Tuning an antibody against thymidylate kinase

The target is thymidylate kinase (dtmk-1) from Caenorhabditis elegans, an enzyme that phosphorylates dTMP on the way to DNA synthesis. The site considered here spans strands, a charged loop and neighbouring helices.

Target sequence: MATDQKRGLLIVFEGLDRSGKSTQAKRLVESINKKSTESGDASSSPSAVLQAFPDRSSSIGKLIDQYLRKEIDMDEHALHLLFSADRFSKNQMIRDNIAKGIDVICDRYCYSGVAYSLAKGLPEQWVRSSDVGLPKPDAVLFFDVSPEVAAQRGGFGEERLETATIQQKVAAVMPTLRDDAYWKTVNADGDLDSVEKNVFRIYENLDREKPFESLEKI

The binder is an antibody Fv with a heavy chain (HC) and a light chain (LC), each numbered sequentially.

Starting design: VH: QITLKESGPTLVKPTQTLTLTCTVSGFSLSSYGVHWIRQPPGKALEWLGVIYSGGSTDYNAAFMSRLTITKDNSKNQVVLTMNNMDPVDTATYYCARKGYYGWGSPFDYWGQGTLVTVSS VL: DIQMTQSPSSLSASVGDRVTITCKASQDIYDYVAWYQQKPGKAPKLLIYDASNLETGVPDRFSGSGYGTDFTFTISSLQPEDIATYFCQQYDNYPLTFGQGTKLEIK

A model of the two together, with the target as the first chain:
Amino acid sequence: MATDQKRGLLIVFEGLDRSGKSTQAKRLVESINKKSTESGDASSSPSAVLQAFPDRSSSIGKLIDQYLRKEIDMDEHALHLLFSADRFSKNQMIRDNIAKGIDVICDRYCYSGVAYSLAKGLPEQWVRSSDVGLPKPDAVLFFDVSPEVAAQRGGFGEERLETATIQQKVAAVMPTLRDDAYWKTVNADGDLDSVEKNVFRIYENLDREKPFESLEKI
Amino acid sequence: QITLKESGPTLVKPTQTLTLTCTVSGFSLSSYGVHWIRQPPGKALEWLGVIYSGGSTDYNAAFMSRLTITKDNSKNQVVLTMNNMDPVDTATYYCARKGYYGWGSPFDYWGQGTLVTVSS
Amino acid sequence: DIQMTQSPSSLSASVGDRVTITCKASQDIYDYVAWYQQKPGKAPKLLIYDASNLETGVPDRFSGSGYGTDFTFTISSLQPEDIATYFCQQYDNYPLTFGQGTKLEIK
Repeated sequence: MATDQKRGLLIVFEGLDRSGKSTQAKRLVESINKKSTESGDASSSPSAVLQAFPDRSSSIGKLIDQYLRKEIDMDEHALHLLFSADRFSKNQMIRDNIAKGIDVICDRYCYSGVAYSLAKGLPEQWVRSSDVGLPKPDAVLFFDVSPEVAAQRGGFGEERLETATIQQKVAAVMPTLRDDAYWKTVNADGDLDSVEKNVFRIYENLDREKPFESLEKI
Repeated sequence: QITLKESGPTLVKPTQTLTLTCTVSGFSLSSYGVHWIRQPPGKALEWLGVIYSGGSTDYNAAFMSRLTITKDNSKNQVVLTMNNMDPVDTATYYCARKGYYGWGSPFDYWGQGTLVTVSS
Repeated sequence: DIQMTQSPSSLSASVGDRVTITCKASQDIYDYVAWYQQKPGKAPKLLIYDASNLETGVPDRFSGSGYGTDFTFTISSLQPEDIATYFCQQYDNYPLTFGQGTKLEIK
């Protein structure tokens, strides 16, 4: 039987490139950890951790990074499976932090993997199957920005998946992955501070009264 | 054009089970959840519950013991079942969906409503 | 449950008047408030969401403001077609709850 200890939450940030989601993920983790310190929690453990996908520092992530920087070519099915493998390589780390009461904030997750592979024309059933068994997020914060606005924010086109064409296709696919039970839309067209305030408000409103056994799987 | 339409009986006897169907058009039940709300004559609206796009449900605790919401995505139908009806359950019943924007989605589309009278 | 206390319960005003309706939440609900218009025999129509944002296609004489527990809905210049009952609704937490409504009449 689970103890009285509250588990951490798995919170996933999704959205187009240049939507501001990566900046907001970092700011959220910093805000959670700052407030934990201010409330007098003497624990040496953080209250939240950031996990980006792909993890470009891992062995799998380094290979993905070479593809994204145009240093190698790769079959699209192989690439899709590498992105999925990268997520599974962090599965135990995610579960361990959640069990300790530590929130895990993911910058991208399986929804990015599905959306990009569908945008490339890979078969839907095959694309969705590889991530079955990952921990289900308690919330997905979807950063809603027009592809045109995202494209204007600089750095566009430097990596393989950053073209306007791909971003437009991904923007069309992402809403089809939405489940309003745990997906929350963030209007990302505002300034960074306004978006940050709204992100933290959403975080504060998430249901924390969950035993560990309530962590579901995809 | 987005529409929702409630259908079912308009008269129910006390203790009977009410079954209402919400038929939707212009959007997919695989993309949007559907809520049930009722309005007793001359009184405030009461939220009953929701079935989400993924098929999970949440219910108002006041009705939870006698309320079930189900759906069939291929038929574009959401079904409300409410057991053990009582005259206090007399109300106009609406189905509604939430918009896809902002935090805390309000109800952007409502059905026309169907009045259900519970009496002997 | 979060109580939404709406006032006044009814209101009479002349065409062109400024009309103000208030809602008070029993706890902090941030800006998770919507305002609806309901005409007799019809379903509610969304006017304002997130306390102050105007829904697409709604005339700009309608506005909303507030944060936390105190919320205000305003019609800047009342028109004959604005005869209706107006409701606030909170969507910060389940169960979703509504104000009792304000019946607006034209003198």

Every structure and every verdict on binding here comes from prediction, not measurement. Each trial mutates the best design so far, called the parent, and is compared with it.

Does binding get better or worse with S to T at HC position 53 and P to Y at HC position 106? The starting design has no reliable placement on the target, so neither old residue has contacts to describe. Most likely neither: predicted binding is equally poor. The variant also fails to settle on the target, and the parent stays.

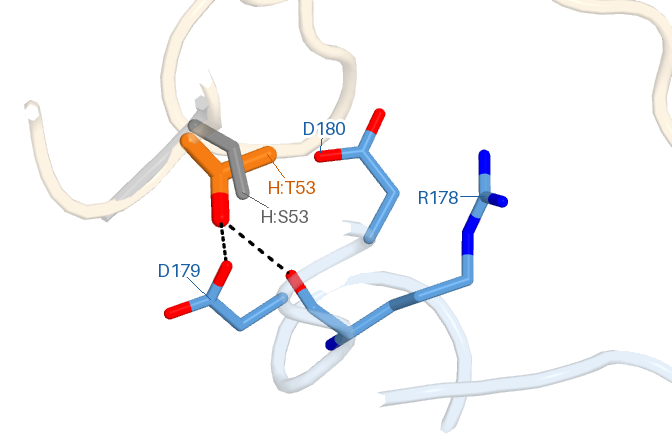
S to T at HC position 53, with the old side chain gray, the new one orange, and target R178, D179 and D180 blue. In every panel, a dashed line is a polar contact in that particular model; the description keeps to bonds found in a majority of the models.

Do H to N at HC position 35 and D to N at LC position 92, again with no old contacts to go on, make the binder less effective? No, it is predicted to be far more effective, and it becomes the parent. The antibody now has a definite placement, in which LC N92 grazes target N205 and HC N35 makes no lasting contact. Removing a negative charge may help, but these sparse contacts do not explain the gain, and neither mutation can claim it alone.

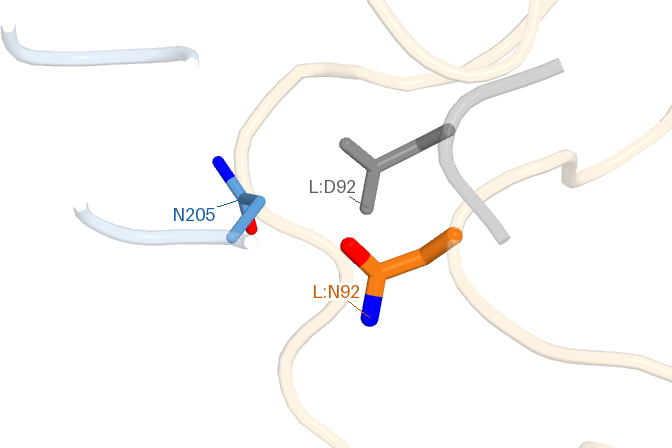
D to N at LC position 92, with target N205.

LC L96 has no stable contact with the target. Would skipping L to W at this position mean missing a better binder? No, predicted binding declines sharply, and the mutation is dropped. The antibody can no longer be placed reliably. This position usually lies where the two chains meet, so a bulky indole might disturb the loops above it.

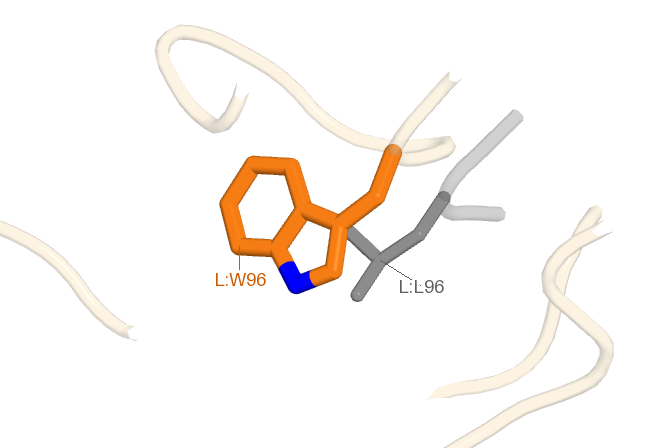
L to W at LC position 96, with no target residue near enough to draw.

The backbone of HC G54 hydrogen-bonds to target D179. Is binding lower or higher after G to N at this position? Much lower, by prediction, so the parent stays. No dependable binding geometry remains. Glycine allows tight turns and close approach, and asparagine may interfere with either beside the target's loop.

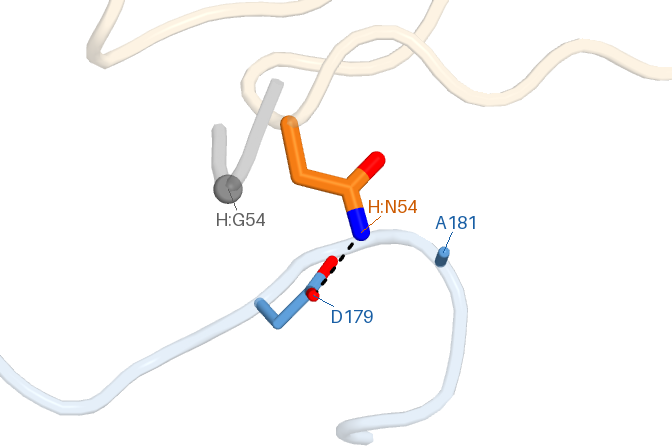
G to N at HC position 54, with target D179 and A181.

Is N to K at LC position 93, where the asparagine has no persistent target contact, good or bad news for binding? Very bad news in this parent, according to the prediction, and it is not kept. The variant has no convincing placement, and no contact of the old residue accounts for that.

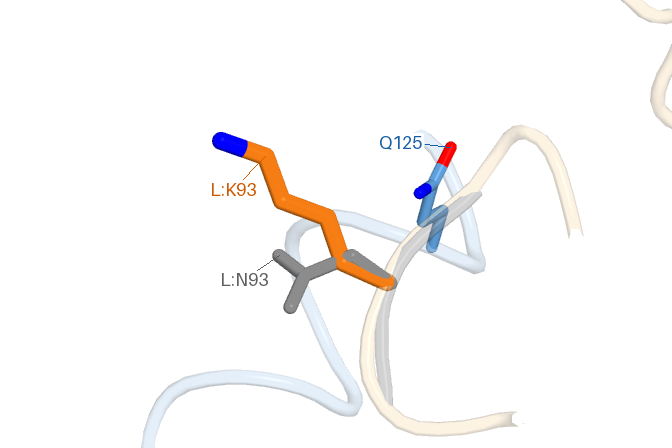
N to K at LC position 93, with the old binder overlaid on the new pose and target Q125 shown.

Does binding get better or worse with S to D at HC position 105 and L to W at LC position 96? Neither old residue consistently touches the target. Worse, most likely, so both mutations are dropped. HC D105 brushes target R178, LC W96 makes no lasting contact, and the antibody shifts. HC D58 gains a salt bridge to target K210, and HC Y100 gains side-chain hydrogen bonds to target R178 and T185. However, HC Y100 loses its backbone bond and packing with target T185, and HC S53 loses its bond to the target R178 backbone. The original arrangement may be worth more than its replacement.

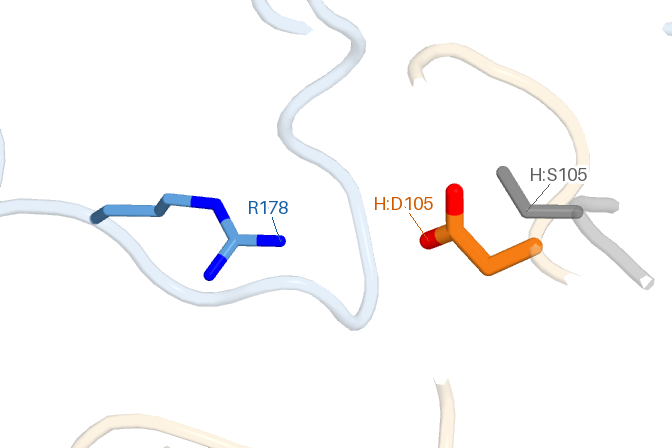
S to D at HC position 105, with target R178.

Do N to H at HC position 35, P to H at HC position 106 and N to D at LC position 92 make the binder less effective? Of the old residues, only LC N92 reaches the target, lightly, at N205. Probably yes, though the prediction is uncertain, and the parent stays. LC D92 hydrogen-bonds to target N205, but HC K98 comes close to the similarly positive target R178, and HC Y101 stops resting on target V186. Repulsion and lost packing may outweigh the new bond.

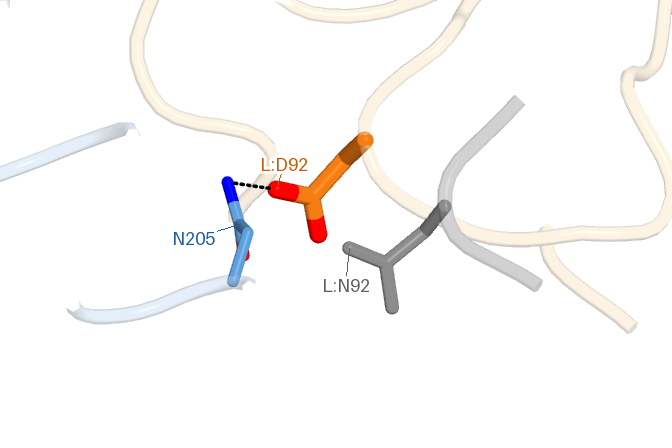
N to D at LC position 92, with target N205.

Would skipping the combination of D to N at HC position 58, G to N at HC position 102 and P to Y at HC position 106 mean missing a better binder? Among these, only HC G102 holds the target, through a backbone-to-backbone hydrogen bond with T185. Yes, predicted binding improves, and all three enter the parent. HC N102 keeps that bond, adds one to target N198 and lies against target I202. The other two make no stable contact. HC K98 gains a bond to the target D180 backbone, while HC Y100 takes over bonding to target D144 from HC Y101, which loses packing on target D144 and V186. The added contacts may help, but the credit cannot be divided.

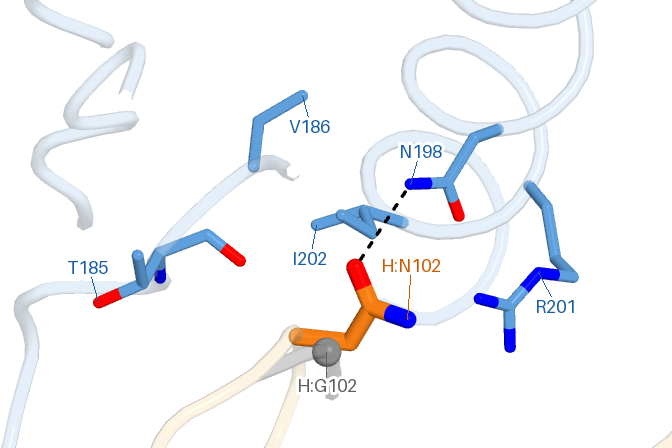
G to N at HC position 102, with target T185, V186, N198, R201 and I202.

In this parent, LC N93 still has no regular partner on the target. Is binding lower or higher after N to K at this position? Slightly higher in the prediction, and the mutation is carried forward. The lysine finds no partner either, so contacts leave the gain unexplained. Its very different result earlier shows how much a mutation can depend on the surrounding sequence.

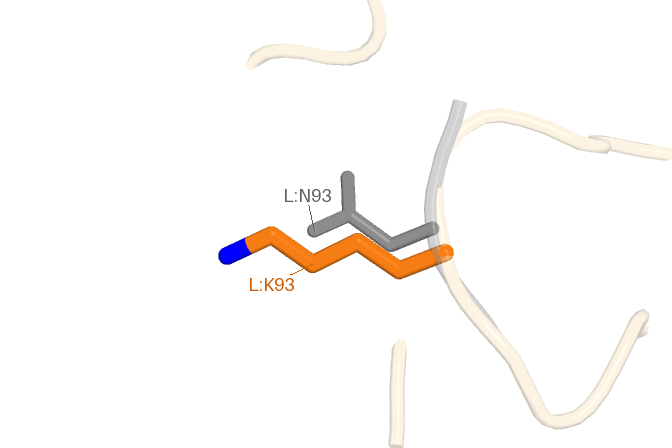
N to K at LC position 93, with no target residue within drawing range.

Is L to W at LC position 96, where the leucine still lacks a stable target contact, good or bad news for this parent? The prediction leans toward bad news, with some doubt, and leucine stays. The tryptophan does not engage the target. Elsewhere, HC S31 bonds to the target P175 backbone, HC Y32 leans on target R178 and HC Y101 on target V186. More contacts need not mean a better design, and crowding between the chains remains a possible cost.

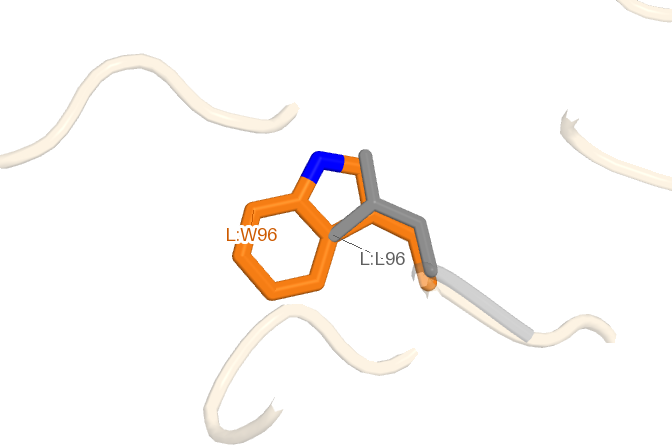
L to W at LC position 96, with no target residue close enough to show.

Does binding get better or worse with S to D at HC position 31 and N to G at HC position 102? The HC S31 backbone bonds to target R178, and HC N102 contacts target T185, N198 and I202. Most likely neither: predicted binding is about the same, and the parent stays. Both positions keep their backbone bonds, but the asparagine's contacts with target N198 and I202 disappear. New hydrogen bonds may compensate, joining the HC G54 backbone to target K217, the HC Y100 backbone to target R178, and HC Y101 to target D144.

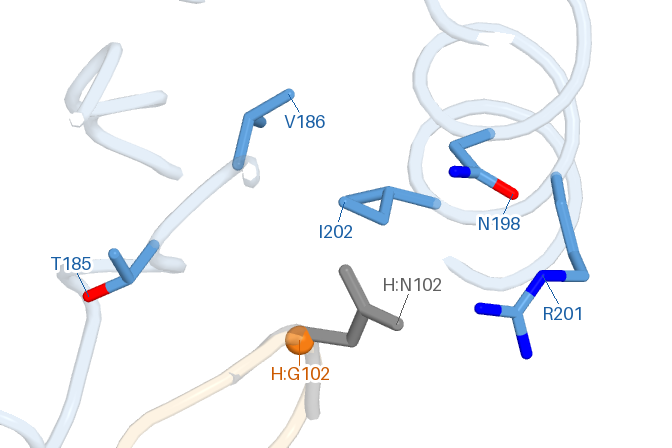
N to G at HC position 102, with target T185, V186, N198, R201 and I202.

HC Y101 lies against target T185 and N187. Does Y to P at this position make the binder less effective? Yes, far less effective by prediction, and it is discarded. The antibody loses any reliable placement. Proline removes the aromatic surface and constrains the backbone next to the bond between HC N102 and target T185, either of which could be responsible.

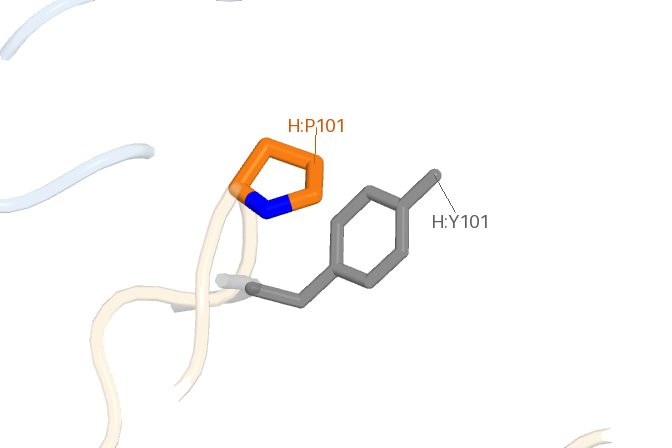
Y to P at HC position 101, with the old binder overlaid on the new pose and no target residue near enough to draw.

Would skipping N to G at HC position 102 together with Y to H at LC position 91 mean missing a better binder? HC N102 contacts target T185, N198 and I202, while LC Y91 has no lasting contact. Yes, the pair is predicted to bind better and gives the new parent. HC G102 retains only the backbone bond to target T185, and LC H91 does not engage the target. HC Y101 takes back the bond to target D144 from HC Y100 and packs against target D144 and V186, while LC Y32 loses its packing on target N205. The same return to glycine brought no gain alongside HC D31, so LC H91 may help indirectly, though it is never tested alone.

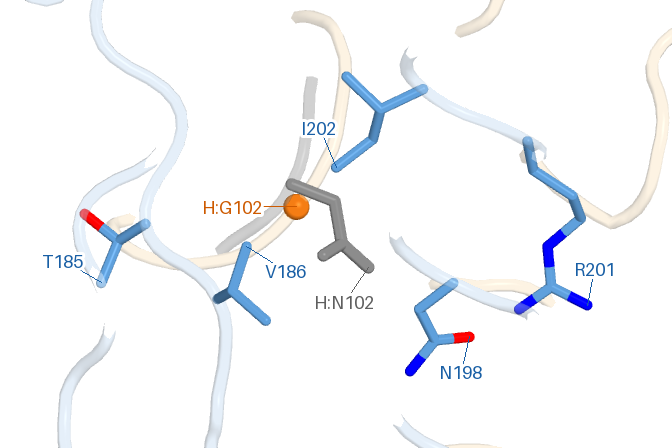
N to G at HC position 102, shown with target T185, V186, N198, R201 and I202.

Is binding lower or higher after S to K at HC position 53, G to H at HC position 54 and G to Y at HC position 102? HC S53 hydrogen-bonds to target R178 and D180, the HC G54 backbone to target D179, and the HC G102 backbone to target T185. Far lower, by prediction, and the parent stays. No trustworthy placement survives. Large side chains plausibly block the close approach these bonds need, but no single mutation can be blamed.

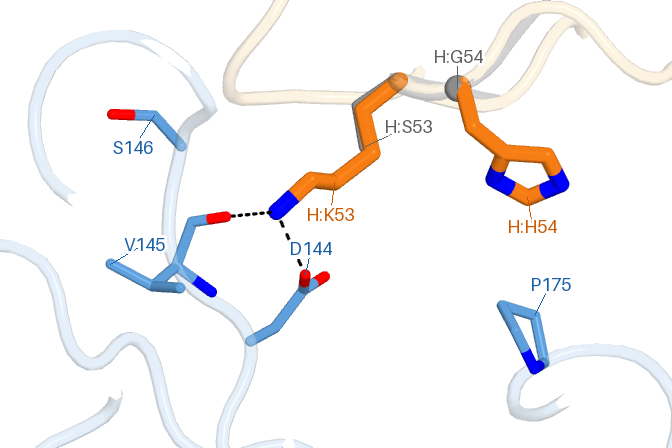
S to K at HC position 53 and G to H at HC position 54, with the old binder overlaid on the new pose and target D144, V145, S146 and P175 shown.

The best design overall is this last parent, carrying the new residues HC N35, N58 and Y106 and LC H91, N92 and K93. It has a confidently modelled interface and is predicted to bind far better than the start.

Final design: VH: QITLKESGPTLVKPTQTLTLTCTVSGFSLSSYGVNWIRQPPGKALEWLGVIYSGGSTNYNAAFMSRLTITKDNSKNQVVLTMNNMDPVDTATYYCARKGYYGWGSYFDYWGQGTLVTVSS VL: DIQMTQSPSSLSASVGDRVTITCKASQDIYDYVAWYQQKPGKAPKLLIYDASNLETGVPDRFSGSGYGTDFTFTISSLQPEDIATYFCQQHNKYPLTFGQGTKLEIK

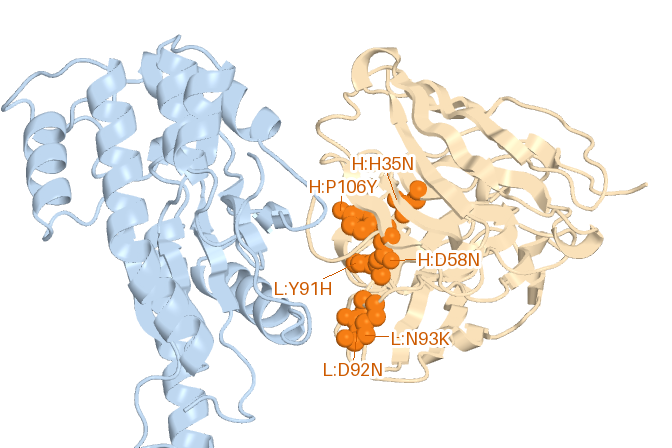
The whole final complex, with the target pale blue, the binder pale orange and side chains that differ from the start as orange spheres.

The predictions favor small residues against the target's R178 to D180 loop: a hydrogen-bonding serine at HC 53 and glycine at HC 54, supported by the backbones of HC S31 and G33 and by packing from HC Y52 and K98. Along the strand around target T185, they favor aromatic HC Y100 and Y101, followed by glycine or asparagine at HC 102 to pair backbone with backbone. In the final model, HC W103 also covers target K184, I202, N205 and L206, while LC Y30, Y67 and the acidic D31 meet target R201, although no trial tests these positions. Polar LC N92 hydrogen-bonds to target N205.

The predictions argue against enlarging HC 54, placing proline at HC 101 or putting tryptophan at LC 96. Most retained mutations make no stable target contact, so they may work by supporting the binding loops, and such mutations are best judged afresh in each parent.